Binder Design Against a Rieske Iron-Sulfur Protein: A Nanobody Worked Round by Round

The target was a Rieske (2Fe-2S) protein from the Terrabacteria group, possibly one domain of a longer chain. Rieske proteins carry electrons on an iron-sulfur cluster held by two cysteines and two histidines.

Target sequence: MAEFITVAATSDVEEGAAKAFEVKGAEVAVARSGSALYAFSDICTHRHCNLSMGGEIDGTTIRCECHGSMFSMETGEVIEGPATEAIKTYGVREQDGQIQVEA

The binder was a nanobody, a single antibody domain that usually reaches its target through three loops, CDR1 to CDR3. Residues are numbered sequentially along each chain, not by an antibody scheme.

Starting binder: QVQLQESGGGLVQPGGSLRLSCAASGSISGILVMGWYRQTPGNQRELVATIMDSGRTNYADSLKGRFTISRENAENTVYLQMNSLKPEDTAIYYCKYLVELGPDDDYTYWGQGTQVTVSS

The site combined strands and loops of the target. The strands offered greasy residues (I5, V7, A20, F21) beside charged ones (K19, E22, E27). The loops brought H48, C49, N50, M53 and C66, with the acidic E65 close by. In the starting model, much of the contact came from the binder's framework. R45 and L47 made backbone hydrogen bonds to the target's E22 and A20, E46 formed a salt bridge with K19, and Y37 hydrogen-bonded to E27. The CDRs covered the loops.

Structures and outcomes alike were computed from predicted interfaces; nothing here was measured in a laboratory. Each round made two substitutions in the incumbent, the best design so far, and the result replaced it only if it was predicted to bind better.

Round 1. The substitutions were G30N + N58G. G30, in CDR1, had no steady contact with the target, while N58, in CDR2, packed against the target's M53. The new design was a much better predicted binder and became the incumbent, carrying N30 and G58 forward. N30 still touched nothing, and G58 only grazed M53, while the binder's T50 picked up packing on the target's N50. A smaller residue at 58 may have let CDR2 settle more easily, but that is an inference, and the pair was not separated here.

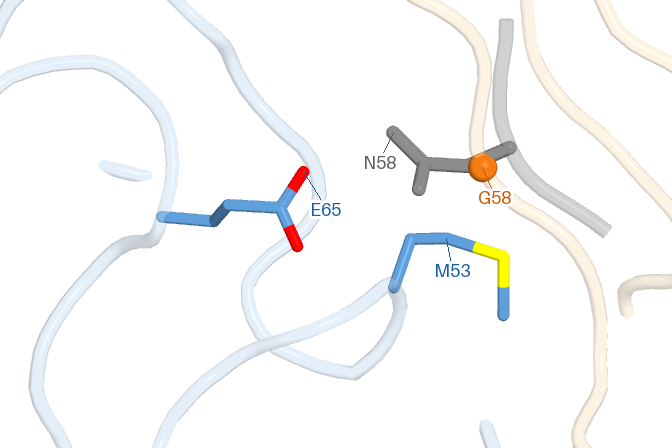
Close-up of N58G, with the old side chain in gray, the new one in orange and the target's M53 and E65 in blue. Each close-up shows one of several predicted models, with close polar atoms joined by dashes; the text goes by what most predictions agree on, which may be fewer bonds.

Round 2. Next came R56I + T57Y, both in CDR2. R56 formed a salt bridge with the target's E65 and packed on C66; T57 had no steady contact. The pair was predicted to weaken binding, and the incumbent stayed. I56 kept the packing on C66 but, being uncharged, could not keep the salt bridge. Y57 found no steady partner. The lost charge pair may have contributed, though the larger side chain at 57 could equally be to blame.

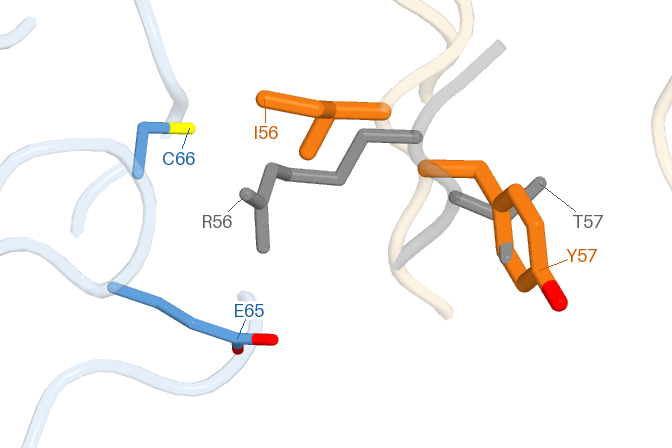
Close-up of R56I and T57Y, with the target's E65 and C66.

Round 3. This round tried M52P + G58R, again in CDR2. M52 packed on the target's C49, and G58 lay lightly against M53. The design came out far behind in the prediction, so the incumbent stood. P52 lost the contact with C49. R58 packed on M53 and gained a salt bridge with E65, yet the neighboring R56 lost its packing on C66. An attractive new charge pair evidently did not make up for the rest, perhaps because a long side chain at 58 disturbed its surroundings.

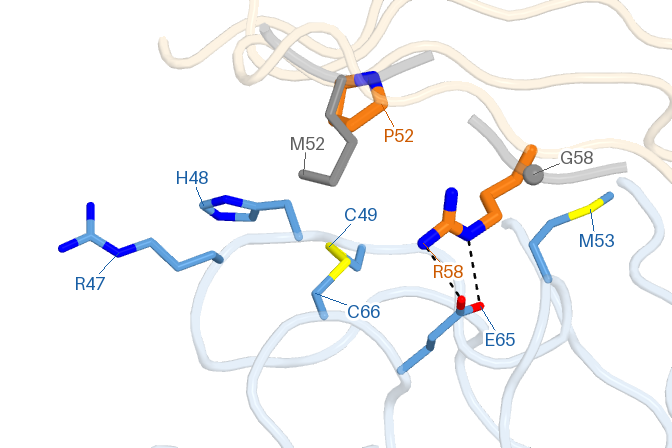
Close-up of G58R and M52P, with the target's R47, H48, C49, M53, E65 and C66.

Round 4. The substitutions were T50R in CDR2 and T108I in CDR3. T50 packed on the target's N50, and T108 made only slight contact with E27. The result was a poorer predicted binder and was not kept. R50 hydrogen-bonded to N50 and packed on both N50 and M53, while I108 stayed as marginal as T108 had been. Local contacts at 50 therefore grew while the prediction fell. One possibility is that placing a bulky, charged arginine there cost more than its new contacts returned.

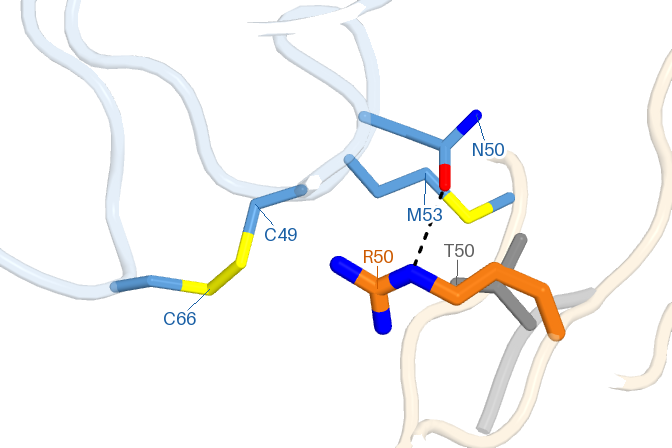
Close-up of T50R, with the target's C49, N50, M53 and C66.

Round 5. R56L + D106P removed two charged residues. R56 held its salt bridge with the target's E65 and its packing on C66, and D106, in CDR3, hydrogen-bonded to H48. The prediction showed no real difference, and the incumbent was retained. L56 still packed on C66, whereas P106 had no steady contact. The lost polar contacts may have mattered little, or a gain at one position may have hidden a loss at the other.

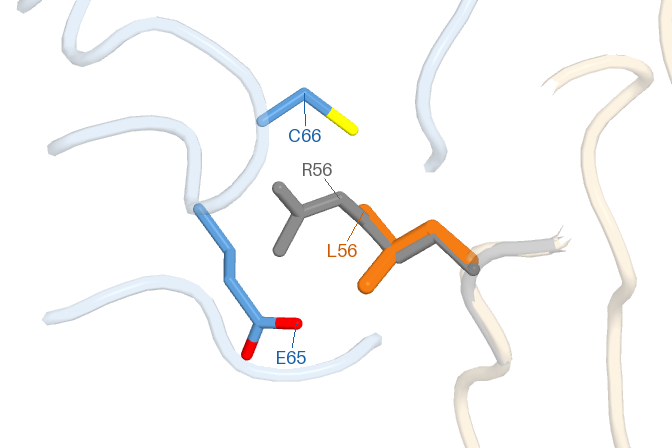
Close-up of R56L, with the target's E65 and C66.

Round 6. G58D + Y59F changed adjacent CDR2 residues, both of which made only slight contact with the target's M53. The design was expected to bind much less well, and the incumbent remained. D58 packed on M53 but also sat near E65, which has the same negative charge. F59 touched M53 as lightly as the tyrosine had. Repulsion between D58 and E65 is a plausible reason, although Y59F was not tested alone.

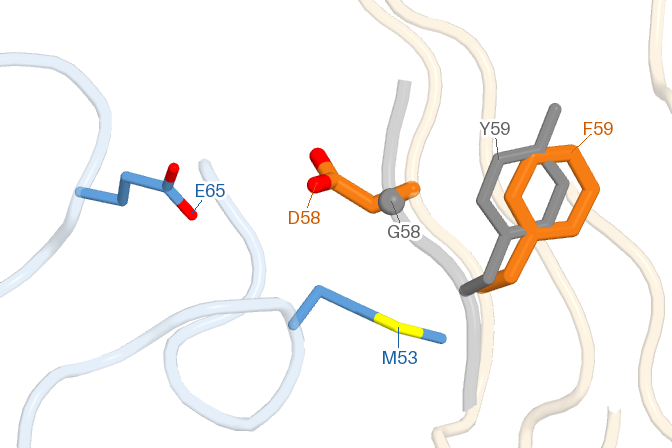
Close-up of G58D and Y59F, with the target's M53 and E65.

Round 7. Here G58D was paired with L98F in CDR3. G58 grazed the target's M53, and L98 packed on H48. This pair, too, was predicted to weaken binding greatly, and it was set aside. D58 again packed on M53 with E65 nearby, and F98 still packed on H48. The binder's E100 gained a salt bridge with the target's R47, but L32 lost H48 and T50 lost N50. G58D was common to this round and the last, which adds weight to charge repulsion as an explanation without proving it.

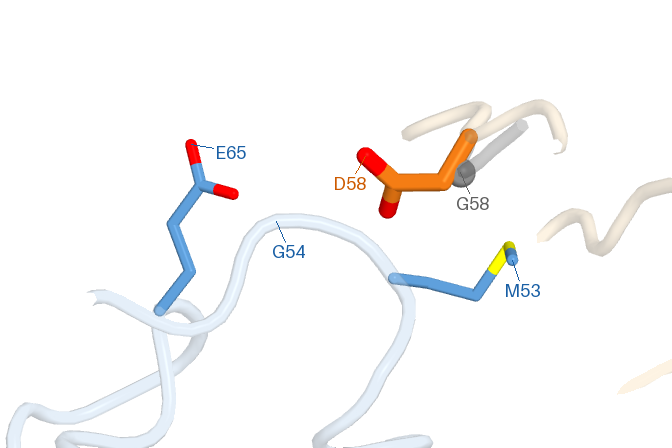
Close-up of G58D, with the target's M53, G54 and E65.

Round 8. V33P in CDR1 was combined with Y59N in CDR2. V33 packed on the target's H48; Y59 lay lightly against M53. The design came out behind in the prediction, leaving the incumbent in place. Yet P33 still packed on H48, and N59 still grazed M53, so the listed contacts do not explain the loss. Proline restricts the backbone, which may have suited CDR1 poorly.

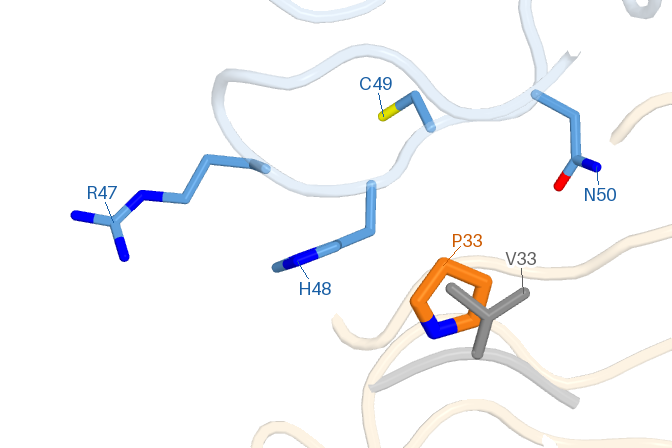
Close-up of V33P, with the target's R47, H48, C49 and N50.

Round 9. D106S + T108N altered two CDR3 positions. D106 hydrogen-bonded to the target's H48, and T108 touched E27 slightly. Predicted binding was essentially unchanged, and the incumbent was kept. S106 had no steady contact, N108 was as marginal as before, and the binder's Y37 lost its packing on F21 and E27. As with D106P, losing the bond to H48 brought no visible penalty, so that bond may contribute little.

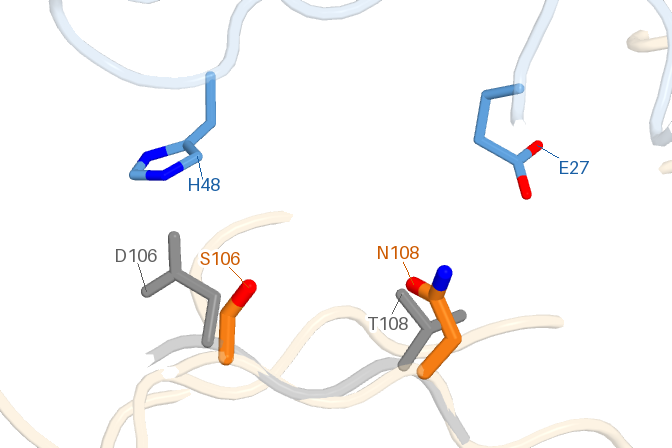
Close-up of D106S and T108N, with the target's E27 and H48.

Round 10. The substitutions were V33K in CDR1 and S54D in CDR2. V33 packed on the target's H48, while S54 had no steady contact. The new design was a better predicted binder and became the incumbent, adding K33 and D54 to N30 and G58. The K33 side chain hydrogen-bonded to the backbone of H48 and to N50. D54 still touched nothing. Elsewhere, the R56 side chain bonded to the backbone of C66, and K96 added a salt bridge with E22. Some packing by Y37 and T50 was lost. Lysine's long polar side chain probably offered this site more than valine could, though S54D came with it.

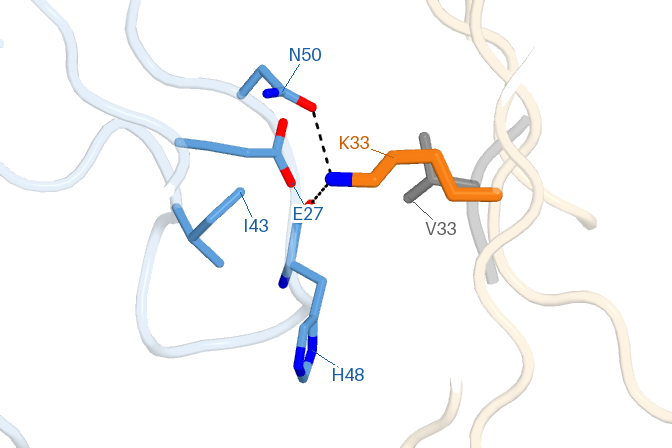
Close-up of V33K, with the target's E27, I43, H48 and N50.

Round 11. K33T + R56P altered both CDR1 and CDR2. K33 made hydrogen bonds to the target's H48 backbone and N50, and R56 bonded to the backbone of C66 and packed on it. The change was expected to hurt, and the incumbent held. T33 packed on H48 without the hydrogen bonds, and P56 made only slight contact with C66. Y37 and T50 recovered packing, but K96 lost its salt bridge with E22. The shorter side chains likely gave up useful polar contacts, with the shares of the two substitutions unknown.

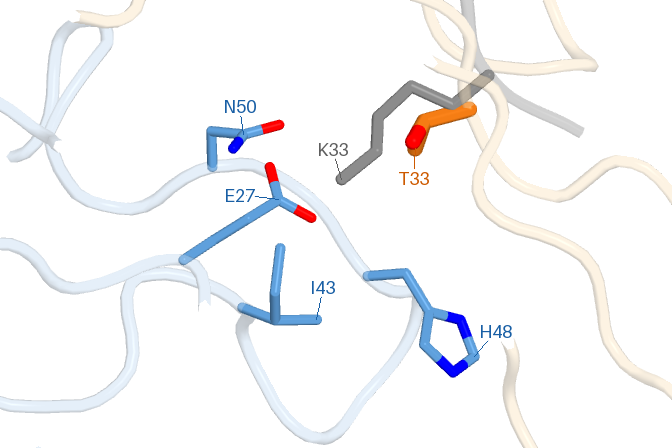
Close-up of K33T, with the target's E27, I43, H48 and N50.

Round 12. R56D + G58T returned to CDR2. R56 bonded to the target's C66 backbone, and G58 grazed M53. The design was a much poorer predicted binder and was dropped. Neither D56 nor T58 was placed reliably by the model, so there are no trustworthy new contacts to interpret. Reversing the charge at 56, in a region that includes the acidic E65, is one possible cause.

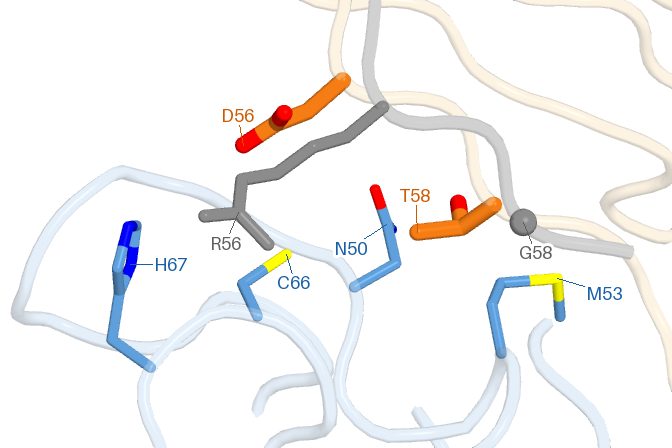
Close-up of R56D and G58T, with the target's N50, M53, C66 and H67.

Round 13. K33V + G58N put the starting residues back at both positions. K33 had its hydrogen bonds to the target's H48 backbone and N50; G58 had its slight contact with M53. The prediction fell far behind, and the incumbent stayed. V33 packed on H48, N58 packed on M53, and Y37 regained packing on F21 and E27, but K96 lost its salt bridge with E22. More packing did not replace the missing polar contacts, although the pair leaves the two reversions unseparated.

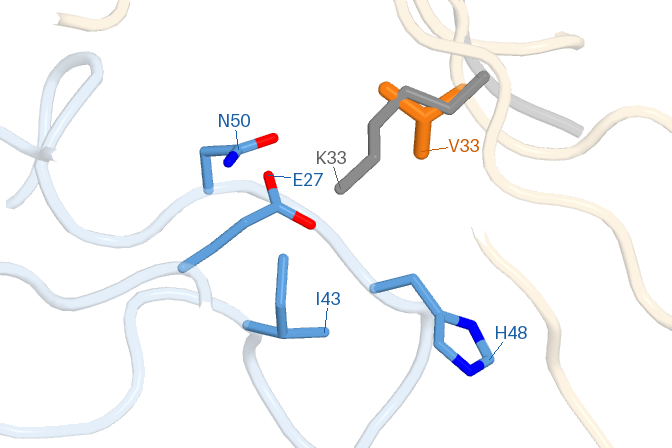
Close-up of K33V, with the target's E27, I43, H48 and N50.

Round 14. G58L in CDR2 was joined by K96R in CDR3. G58 lay lightly against the target's M53, and K96 formed salt bridges with both E22 and E27. The pair was predicted to weaken binding and was not carried forward. L58 packed on C49, M53 and C66, a clear increase in contact. R96 kept E27 but lost the salt bridge with E22. That lost charge pair may have outweighed the added packing, or leucine may simply have been too large at 58.

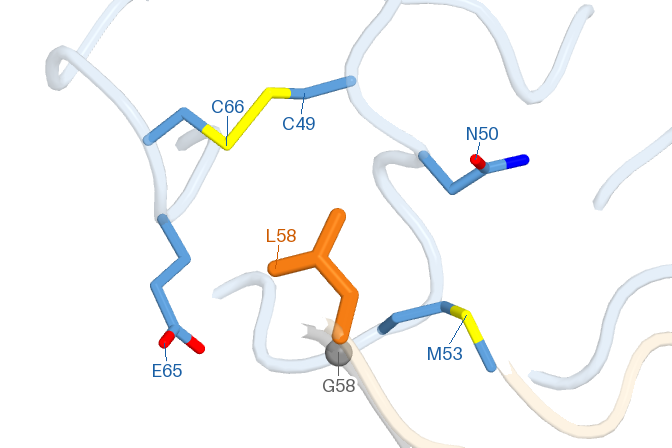
Close-up of G58L, with the target's C49, N50, M53, E65 and C66.

Round 15. K33Y + T50V changed CDR1 and CDR2. K33 hydrogen-bonded to the target's H48 backbone and N50, and T50 had slight contact with N50 and M53. The design was expected to bind far less well, and the incumbent survived. Y33 turned to other partners, hydrogen-bonding to E27 and packing on I43. V50 packed on N50, while K96 lost its salt bridge with E22. Tyrosine could form a hydrogen bond but lacked lysine's positive charge near the target's acids, which may be part of the answer.

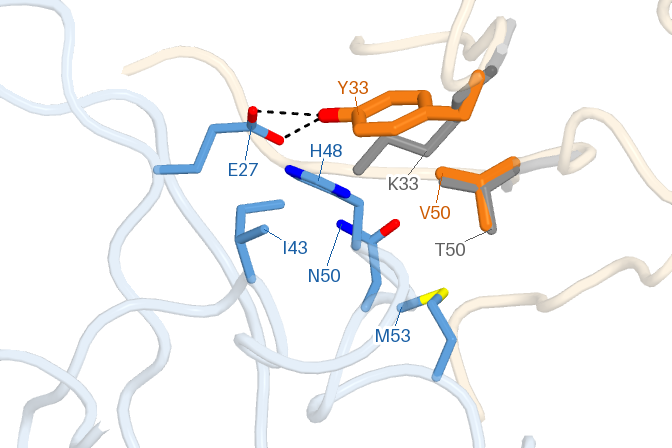
Close-up of K33Y and T50V, with the target's E27, I43, H48, N50 and M53.

Round 16. Y59D was paired with L98W. Y59 made slight contact with the target's M53 and G54, and L98 packed on H48. The two designs were level in the prediction, so the incumbent was unchanged. D59 kept the same slight contacts, while W98 left H48 to hydrogen-bond to and pack on E27. One set of contacts may have substituted for the other at 98, with position 59 perhaps mattering little.

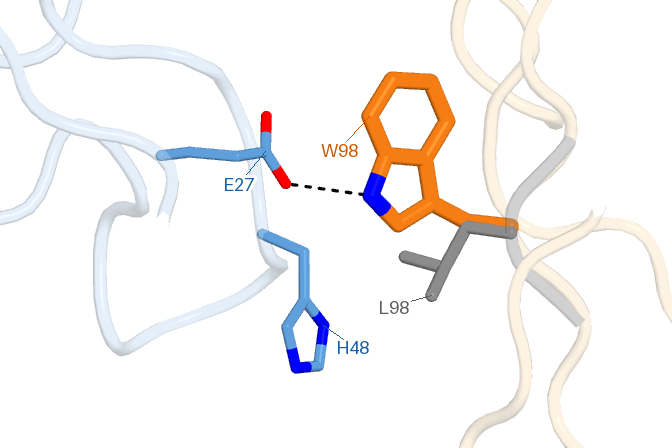
Close-up of L98W, with the target's E27 and H48.

Round 17. N30G in CDR1 and G102S in CDR3 changed two residues with no steady target contact. Predicted binding stayed about the same, and the incumbent was kept. G30 and S102 made no steady contact either, which fits the flat result. It also hints that G30N contributed little to the gain in round 1, leaving N58G as the likelier source.

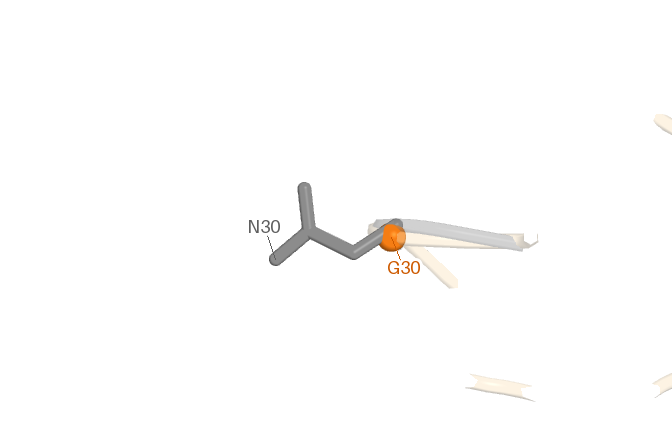
Close-up of N30G, where no target residue is close enough to be drawn.

The best design overall was the incumbent set in round 10. It differed from the start by G30N, V33K, S54D and N58G, and was a far better predicted binder than the starting nanobody.

Final binder: QVQLQESGGGLVQPGGSLRLSCAASGSISNILKMGWYRQTPGNQRELVATIMDDGRTGYADSLKGRFTISRENAENTVYLQMNSLKPEDTAIYYCKYLVELGPDDDYTYWGQGTQVTVSS

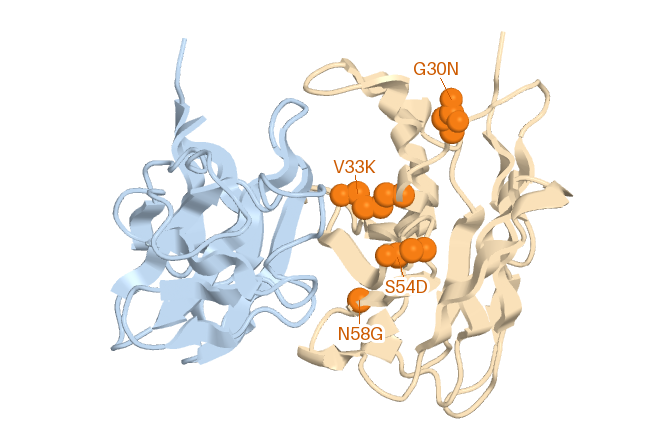
The whole final complex, with the target in pale blue, the binder in pale orange and the side chains that differ from the start shown as orange spheres.

What does this target want from a binder? The predictions favor a long, positively charged, hydrogen-bonding side chain at 33, where lysine reached the target's H48 backbone and N50. Valine, threonine and tyrosine were all in poorer designs once lysine was in place, each with a second change. At 58 they favor glycine. Every replacement tried there came in a losing pair, even when it added contacts, and aspartate near E65 looks especially unwise.

Position 96 appears to suit lysine, which can pair with both E22 and E27. Position 56 is less settled: arginine served well and leucine was tolerated alongside D106P, while designs with isoleucine, proline or aspartate fell behind. Proline also appeared in losing pairs at 33 and 52, so it is best avoided there. At 50, threonine stayed ahead of arginine and valine, again in paired tests. D106 seems replaceable, and position 98 may accept leucine or tryptophan.

The framework contacts were never varied, so their importance is inferred from the model alone. Keeping E46 opposite K19, Y37 near E27, L47 against A20, N50 and M53, and the backbone pairing of R45 and L47 is the cautious choice. The broader lesson is that more contact did not reliably mean better predicted binding: charge, size and fit at each position have to be weighed together.